# A minibinder against Leptospira antibiotic biosynthesis monooxygenase

The binder covers a mixed surface on the antibiotic biosynthesis monooxygenase of Leptospira. Helices rich in charged side chains border a patch of aromatic residues and a proline, and a loop leads from there into a strand.

Target sequence: MIVIVSSYKVLEEKIEEFKRVSAEMAKESLETEEGVLRLDVLQGDGDAARFLFIEAYKSEAARKKHLETPQFVSWRRAVPEWFSQGSTSIQYLPIQTDLQK

The starting design is a helical minibinder of 93 residues: SLEEALRRVAERISEVDLEEYRERLERAAEEEIGAEELNKYPMVRQLLRWMGEGKGSDAASALHVESMMSPEEREIGEKLARIAIRVFEEEAQ

The predicted pose of the binder on its target:
């Protein structure tokens, strides 16, 4: 299992658009990709322009496959110019999670 | 590393005239990479914009994130970063 936490900050005028396209990408991936176990799109409660994605994949191969999907490629092509800061993405080892049922 | 060098440029950006730096960076990128290739990918355009604004730290962070760039985009972005560092060193002399 691969767990990744990604952080994005977007331009104020792009907040609603980023929410929409990110939610659409996440929903499509969860519905169509067996290897995507979690793709949470979260917004900062104290910072509406800050977003956090909690991602879980069955394997590294599943993660790489996700990066090649039409919905992810569309998302990646739409959002970069909306970022106000550089992105971060950190891999975690799951110690305890409900995904291990 | 390339990311570390970009961060150092961002830390030292006040040593140069930012408008002159941006203009030299854009000219060098067009000459060495080409306008078509520079405009082909949104992430490459964003990297160039950040570098020209003195935000090399944001460019370095984005360059490191595998999911934001295809291998082709990363190759261009790394070449752009090398140009940005070289132009800074020339300007800072």
């Amino acid at each position: 299992m691969i767990v990744i936490v990604s952080s994005y900050k977007v331009l104020e005028e792009k907040i609603e658009e980023f929410k929409r396209v990110s939610a659409e990408m996440a929903k499509e991936s969860l519905e169509t990709e067996e290897g995507v176990l979690r793709l949470d799109v979260l917004q900062g409660d104290g910072d509406a322009a800050r977003f956090l994605f909690i991602e879980a994949y069955k394997s590294e191969a599943a993660r790489k496959k996700h990066l090649e999907t039409p919905q992810f490629v569309s998302w990646r092509r739409a959002v970069p110019e909306w970022f106000s800061q550089g992105s971060t993405s950190i891999q975690y080892l799951p110690i305890q999670t409900d995904l291990q049922k | 590393s390339l990311e570390e060098a970009l961060r150092r440029v961002a830390e030292r950006i006040s040593e140069v005239d930012l408008e002159e730096y941006r203009e030299r960076l854009e000219r060098a990128a067009e000459e060495e990479i080409g306008a078509e290739e520079l405009n082909k990918y949104p992430m490459v355009r964003q990297l160039l914009r950040w570098m020209g604004e003195g935000k090399g730290s944001d460019a370095a962070s984005a360059l490191h994130v595998e999911s934001m760039m295809s291998p082709e985009e990363r190759e261009i972005g790394e070449k752009l970063a090398r140009i940005a560092i070289r132009v800074f060193e020339e300007e800072a002399q």

All structures and outcomes here are computed, so each gain or loss in binding is a prediction and not a measurement. Each round tests one change to the binder against the baseline, the best design up to that point.

## The binder's helices 3 and 4

In round 1, the p.Met43Arg variant is predicted to bind the target worse than the starting design. Met43, in binder helix 4, rests against target Pro80, whereas the arginine variant cannot be placed on the target with confidence. A charged group probably suits the nonpolar proline ring poorly, and methionine stays.

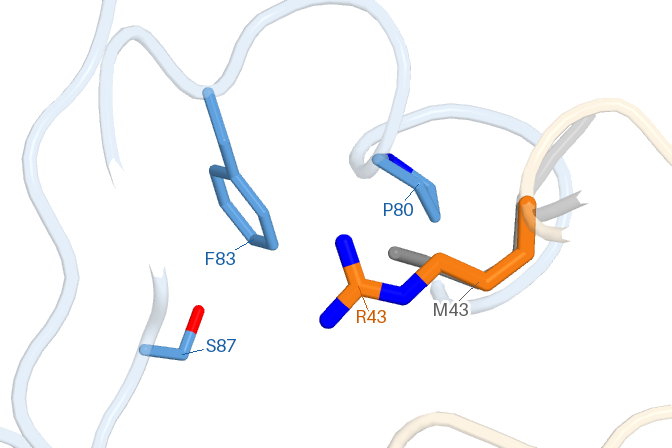
The p.Met43Arg site with target Pro80, Phe83 and Ser87, showing the old side chain in gray, the new one in orange and target residues in blue. Each close-up shows one of several predicted models, with close polar atoms joined by dashes; the discussion ignores those that don't recur across predictions.

According to the structural model, p.Lys40Glu increases binding in round 2. Lys40, in binder helix 3, has no lasting contact with the target. Glu40 forms a salt bridge with target Arg77 and also hydrogen-bonds to it through the backbone. Reversing the charge next to an arginine plausibly turns repulsion into attraction, and Glu40 enters the baseline.

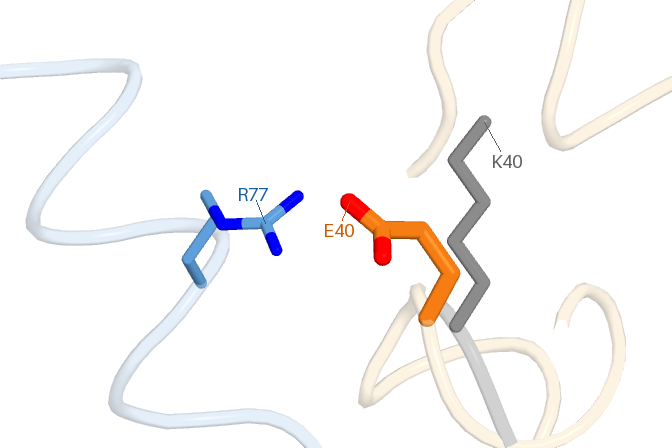
The p.Lys40Glu change beside target Arg77.

## The binder's helix 6 and the loop before it

In round 3, the sequence containing p.Ser70Ala is predicted to bind about as tightly as the baseline. Serine and alanine at this binder loop position both only graze target Arg76, suggesting that the hydroxyl contributes little. A salt bridge appears between binder Glu66 and target Lys64 without evident benefit, and the change is not kept.

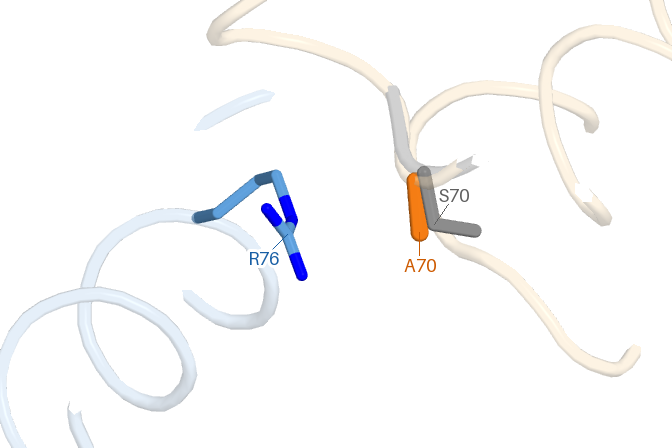
The p.Ser70Ala change near target Arg76.

The p.Ser67Tyr change of round 4 seems to hurt predicted binding severely. Ser67, in the same binder loop, lightly brushes target Leu67, Phe72 and Arg76, while the tyrosine presses against target Leu67, Phe72 and Ser89. The closer contact may amount to crowding, with the ring too bulky for the loop to settle. Serine is retained.

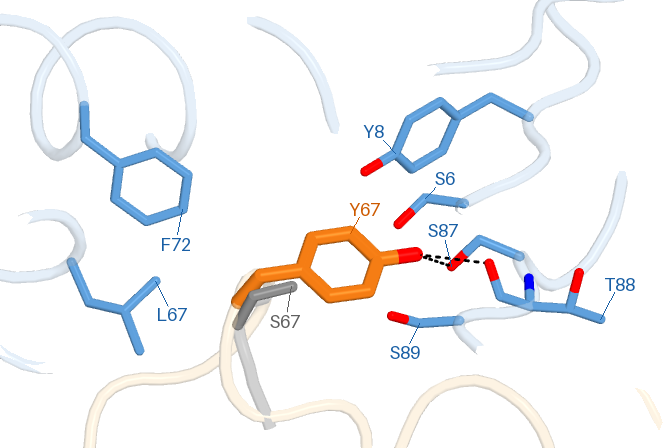
The p.Ser67Tyr change among target residues including Leu67, Phe72 and Ser89.

In round 5, the p.Lys79Arg variant is expected to bind worse. Neither side chain makes steady contact with the target from this position in binder helix 6, but the salt bridge between binder Glu73 and target Arg76 disappears. The cost of this charge-preserving change may therefore be indirect, and Lys79 stays.

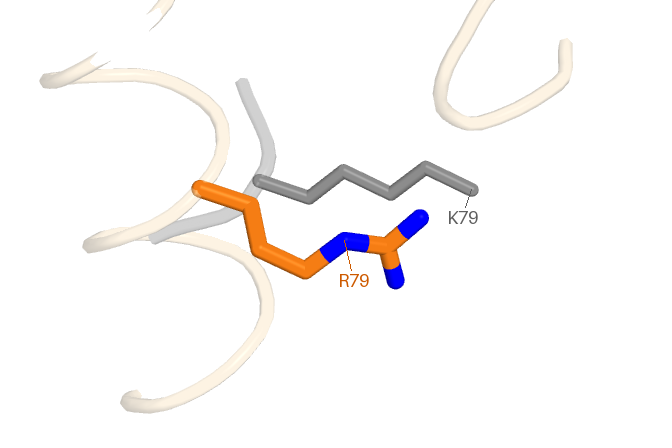
The p.Lys79Arg change, with no target residue close enough to be drawn.

The model indicates that p.Met69Leu decreases binding in round 6. Methionine at this binder loop position makes only marginal contact with target Arg76, as does the shorter, branched leucine. The contacts do not explain the loss, and the baseline stands.

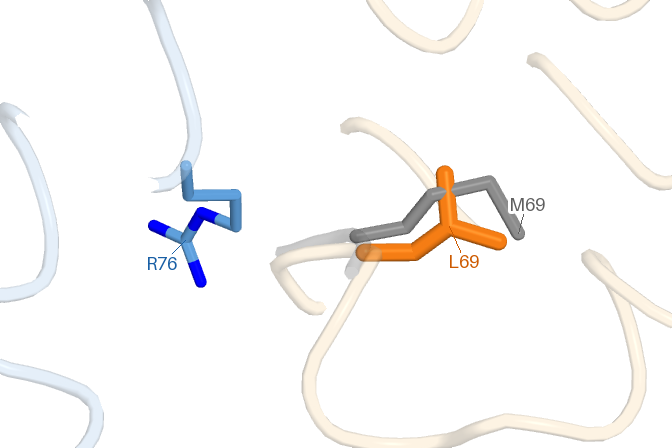
The p.Met69Leu change near target Arg76.

In round 7, the sequence containing p.Val65Tyr is predicted to bind more loosely. Val65, in the binder loop, lies against Thr88 and Ser89 of the target strand. Tyrosine keeps those contacts, extends to target Tyr8 and Ser87, and hydrogen-bonds to target Ser6 and Tyr8. Binder Glu66 also ceases to sit near the like-charged target Glu60. These apparent gains do not account for the outcome; the large ring may be awkward to accommodate. Valine is kept.

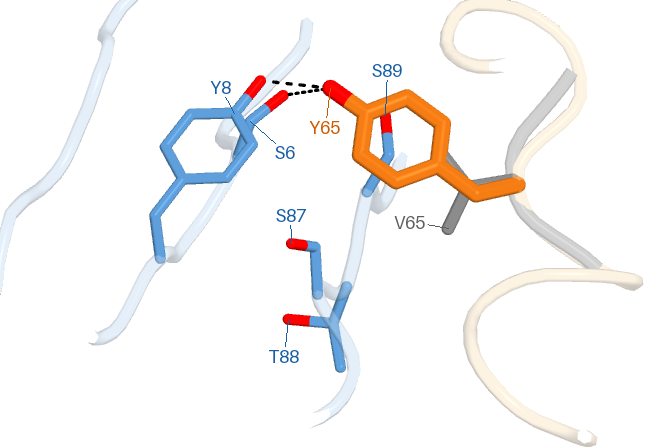
The p.Val65Tyr change with target Ser6, Tyr8, Ser87, Thr88 and Ser89.

## The target surface from Arg76 to Gly86

In round 8, p.Gln46Met appears to do great harm to modelled binding. Gln46, in binder helix 4, fits against target Pro80 and Glu81, whereas methionine only skims these residues and target Phe83. The polar amide probably suits this partly charged site better than a nonpolar chain of similar length, and glutamine remains.

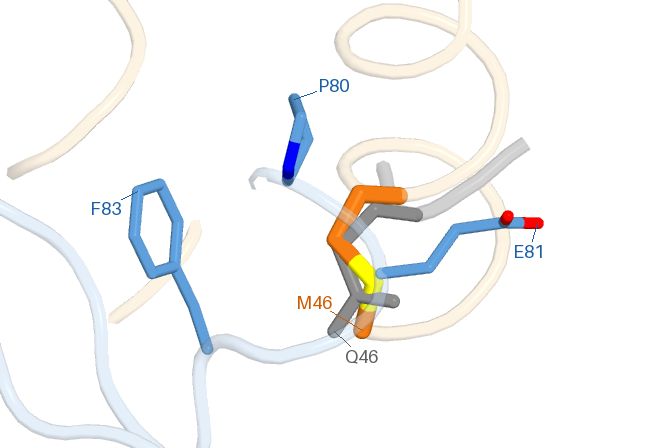
The p.Gln46Met change with target Pro80, Glu81 and Phe83.

The p.Arg45Met variant of round 9 is predicted to bind far worse. Arg45, also in binder helix 4, lies along target Glu81 and forms a salt bridge with it. Methionine has no stable target contact, and the backbone hydrogen bond between binder Glu40 and target Arg77 is lost too. The charge pair likely helps anchor this part of the binder, and the change is dropped.

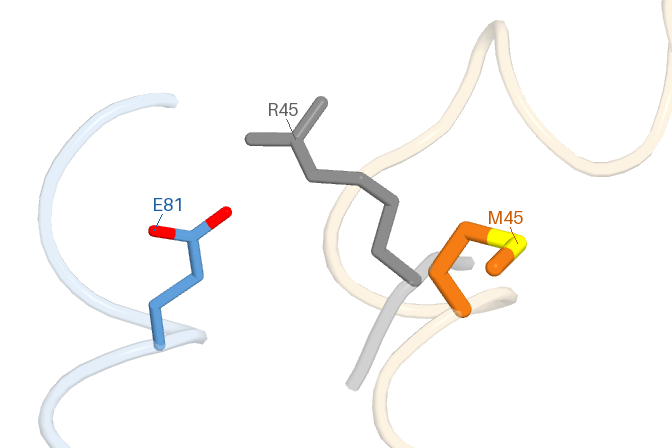
The p.Arg45Met change beside target Glu81.

According to the structural model, p.Met69Asn reduces binding in round 10. Asparagine, like methionine, scarcely reaches target Arg76 from the binder loop. Elsewhere, binder Val65 loses its packing against target Thr88 and Ser89, and binder Glu73 loses its salt bridge with target Arg76. A small polar residue may let the loop shift, and it is not adopted.

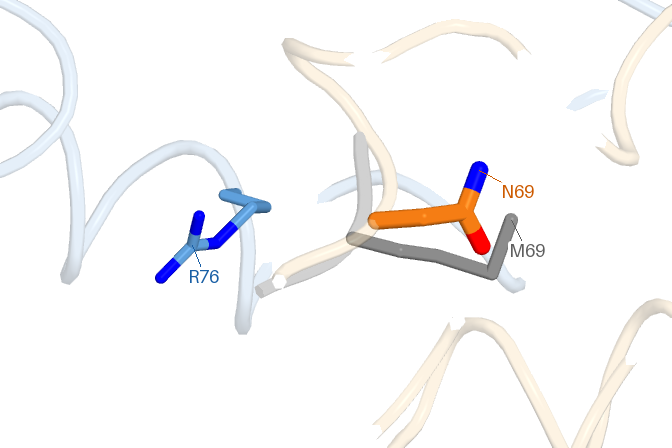
The p.Met69Asn change near target Arg76.

In round 11, the sequence containing p.Arg45Thr is expected to bind much more loosely. The short, neutral threonine gives up both the packing and the salt bridge that binder Arg45 makes with target Glu81, and binder Glu73 no longer pairs with target Arg76. Together with the methionine result, this suggests a need for a long, positively charged side chain. Arginine stays.

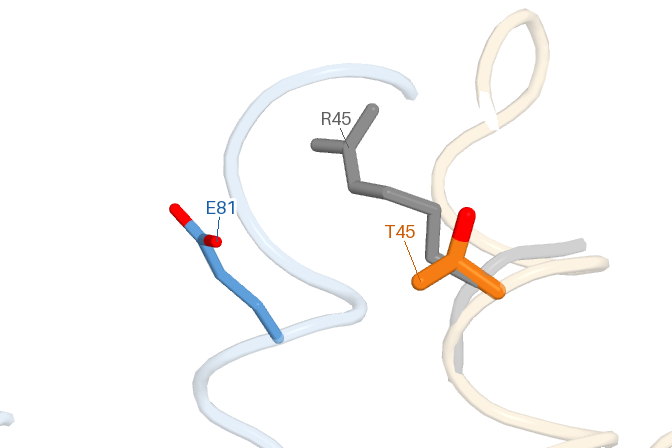
The p.Arg45Thr change beside target Glu81.

The p.Asp58Ser change of round 12 seems to hurt computed binding badly. Asp58, in binder helix 5, sits against Gln85 and Gly86 of the target loop and hydrogen-bonds to the backbone of that glycine. Serine preserves the hydrogen bond and the contact with target Gln85 but loses the packing on target Gly86. The fuller fit, or the carboxylate's strength as a hydrogen-bond acceptor, may be what matters. Aspartate is retained.

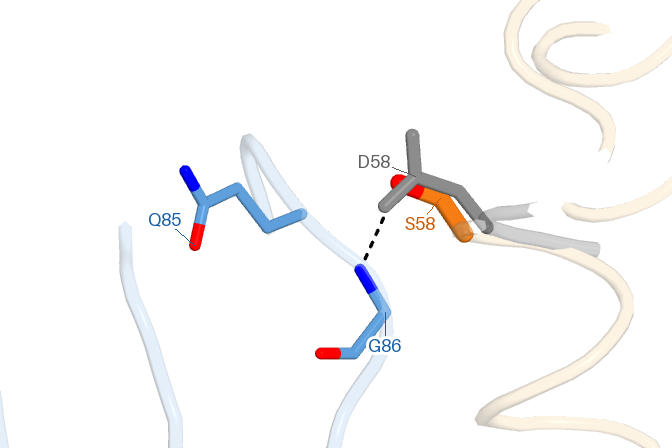
The p.Asp58Ser change with target Gln85 and Gly86.

In round 13, the p.Met69Phe variant is predicted to bind the target better. Phenylalanine touches target Arg76 as lightly as methionine does, so direct contact does not explain the gain. Binder Glu66 is no longer close to target Glu60, which could ease repulsion. Since leucine and asparagine both fare worse than methionine, a large nonpolar side chain with enough reach may support the binder loop. Phe69 joins Glu40 in the baseline.

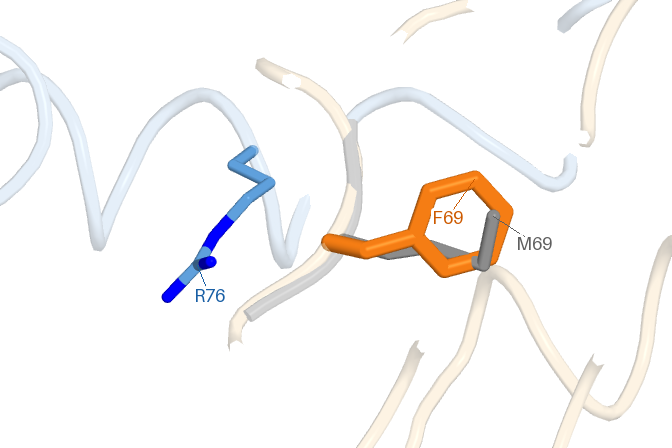
The p.Met69Phe change near target Arg76.

## The binder loop from Val65 to Ser67

In the model, p.Ser67Pro sharply decreases binding in round 14. In the current baseline, binder Ser67 nestles against target Leu67. Proline makes only glancing contacts with target Arg63, Leu67, Phe72, Arg76 and Ser89. Its ring restricts the backbone and removes an amide hydrogen, so this result and the tyrosine one suggest that the position needs a small, adaptable residue. Serine remains.

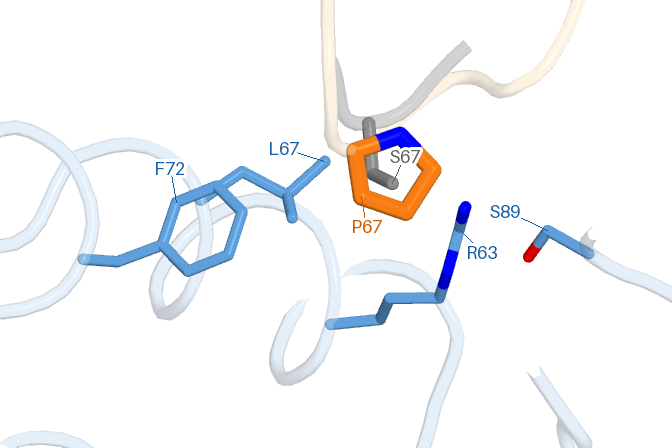
The p.Ser67Pro change with target Arg63, Leu67, Phe72 and Ser89.

In round 15, the sequence containing p.Glu66Gly is predicted to bind far more loosely. Binder Glu66 forms a salt bridge with target Arg63, while the glycine variant yields no reliable bound structure from which to read contacts. Loss of the charge and added loop flexibility are both plausible causes, and the change is discarded.

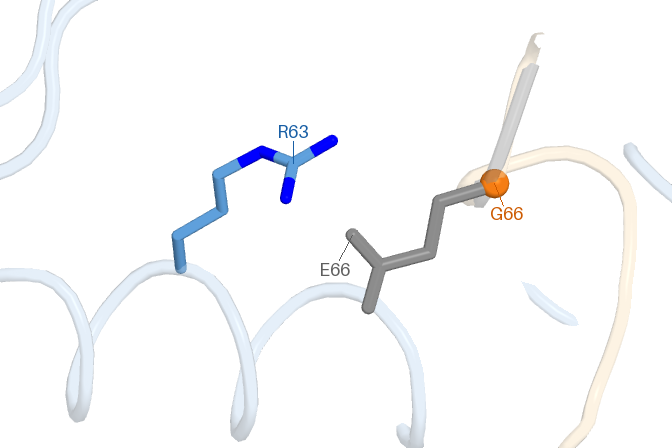
The p.Glu66Gly change beside target Arg63.

The p.Val65Thr change of round 16 seems to do little to predicted binding. Binder Val65 packs against target Ser87, Thr88 and Ser89; the similarly shaped threonine instead hydrogen-bonds to target Ser87, including its backbone. Binder Glu40 also loses its salt bridge with target Arg77. The gains and losses may roughly cancel, and valine stays in the baseline.

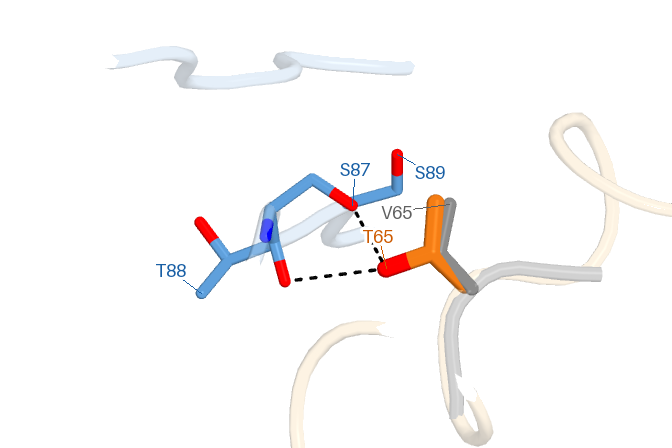
The p.Val65Thr change with target Ser87, Thr88 and Ser89.

In round 17, the p.Glu66Ser variant is expected to bind worse. The salt bridge from binder Glu66 to target Arg63 gives way to a faint contact from serine. Both replacements tried here remove the negative charge, which points to its importance, and glycine's larger penalty may reflect its flexibility. Glutamate is kept.

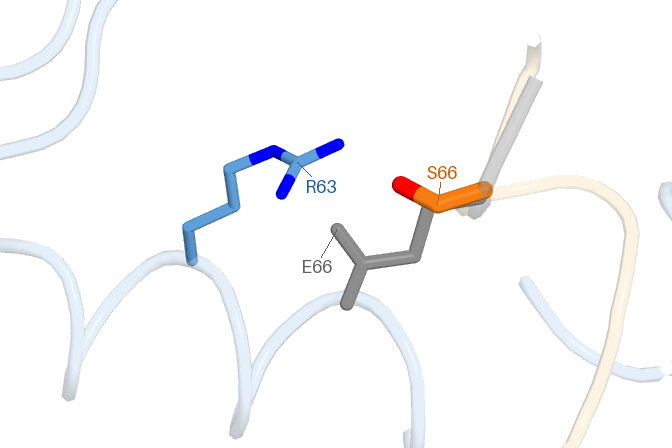
The p.Glu66Ser change beside target Arg63.

## The target patch around Trp75, Pro80 and Phe83

According to the structural model, p.Gln46Arg greatly decreases binding in round 18. Binder Gln46 packs against target Pro80 and Glu81; arginine hydrogen-bonds to their backbones but packs only against the glutamate. Binder Met68 gains contact with target Pro80, yet target Glu81 loses its packing with binder Arg45 and its salt bridge with binder Arg49. The added arginine probably disturbs these like-charged neighbors. As with methionine, glutamine's fit is not reproduced, and glutamine stays.

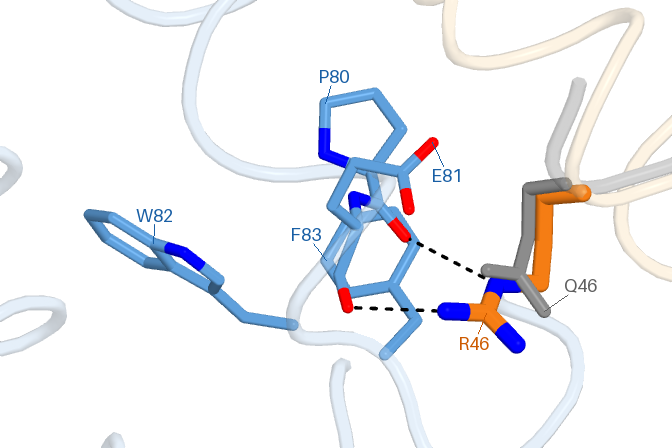
The p.Gln46Arg change with target Pro80, Glu81, Trp82 and Phe83.

In round 19, the sequence containing p.Met68Leu is predicted to bind more tightly. Both side chains extend from the binder loop to rest on target Trp75 and Phe83. Binder Glu66 comes near the like-charged target Glu60 again, so the contacts offer no clear explanation. Leucine is less flexible than methionine and may settle on the aromatic rings at a lower cost. It is carried forward.

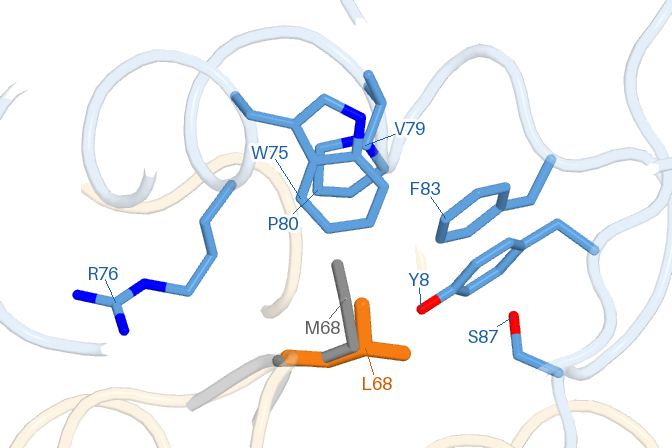
The p.Met68Leu change among target residues including Trp75, Pro80 and Phe83.

## The whole interface

The best design combines p.Lys40Glu/p.Met68Leu/p.Met69Phe. It is predicted to bind far better than the starting design, and its interface is modelled with confidence.

Final sequence: SLEEALRRVAERISEVDLEEYRERLERAAEEEIGAEELNEYPMVRQLLRWMGEGKGSDAASALHVESLFSPEEREIGEKLARIAIRVFEEEAQ

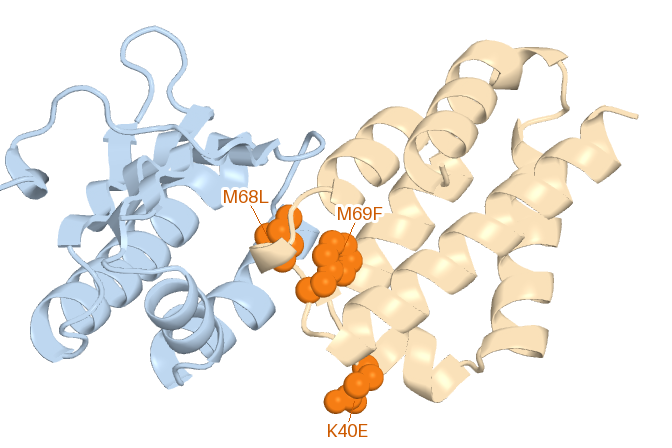
The final complex, with the target in pale blue, the binder in pale orange and the side chains of p.Lys40Glu/p.Met68Leu/p.Met69Phe as orange spheres.

The predictions favor a binder that complements the charges on the target's helices. Binder Glu40 pairs with target Arg77, binder Arg45 and Arg49 with target Glu81, binder Glu66 with target Arg63 and Lys64, and binder Glu73 with target Arg76. They also favor keeping binder Gln46 against target Pro80 and Glu81, and binder Asp58 at the backbone of target Gly86.

Nonpolar side chains complete the fit, with binder Met43 on target Pro80 and binder Leu68 on target Trp75 and Phe83. Binder Pro42, Trp50 and Ser61 also line the interface, although no round tests them. In the binder loop, the predictions prefer a compact valine or threonine at position 65, a small serine at 67 and phenylalanine at 69.

The changes to avoid in the binder are those that neutralize positions 45 or 66, put arginine at 43, 46 or 79, shorten Asp58, make position 46 nonpolar, add bulk at 65 or 67, or stiffen 67 with proline. On this surface, extra contacts alone do not improve predicted binding; matched charges and side chains sized to their sites appear to matter more.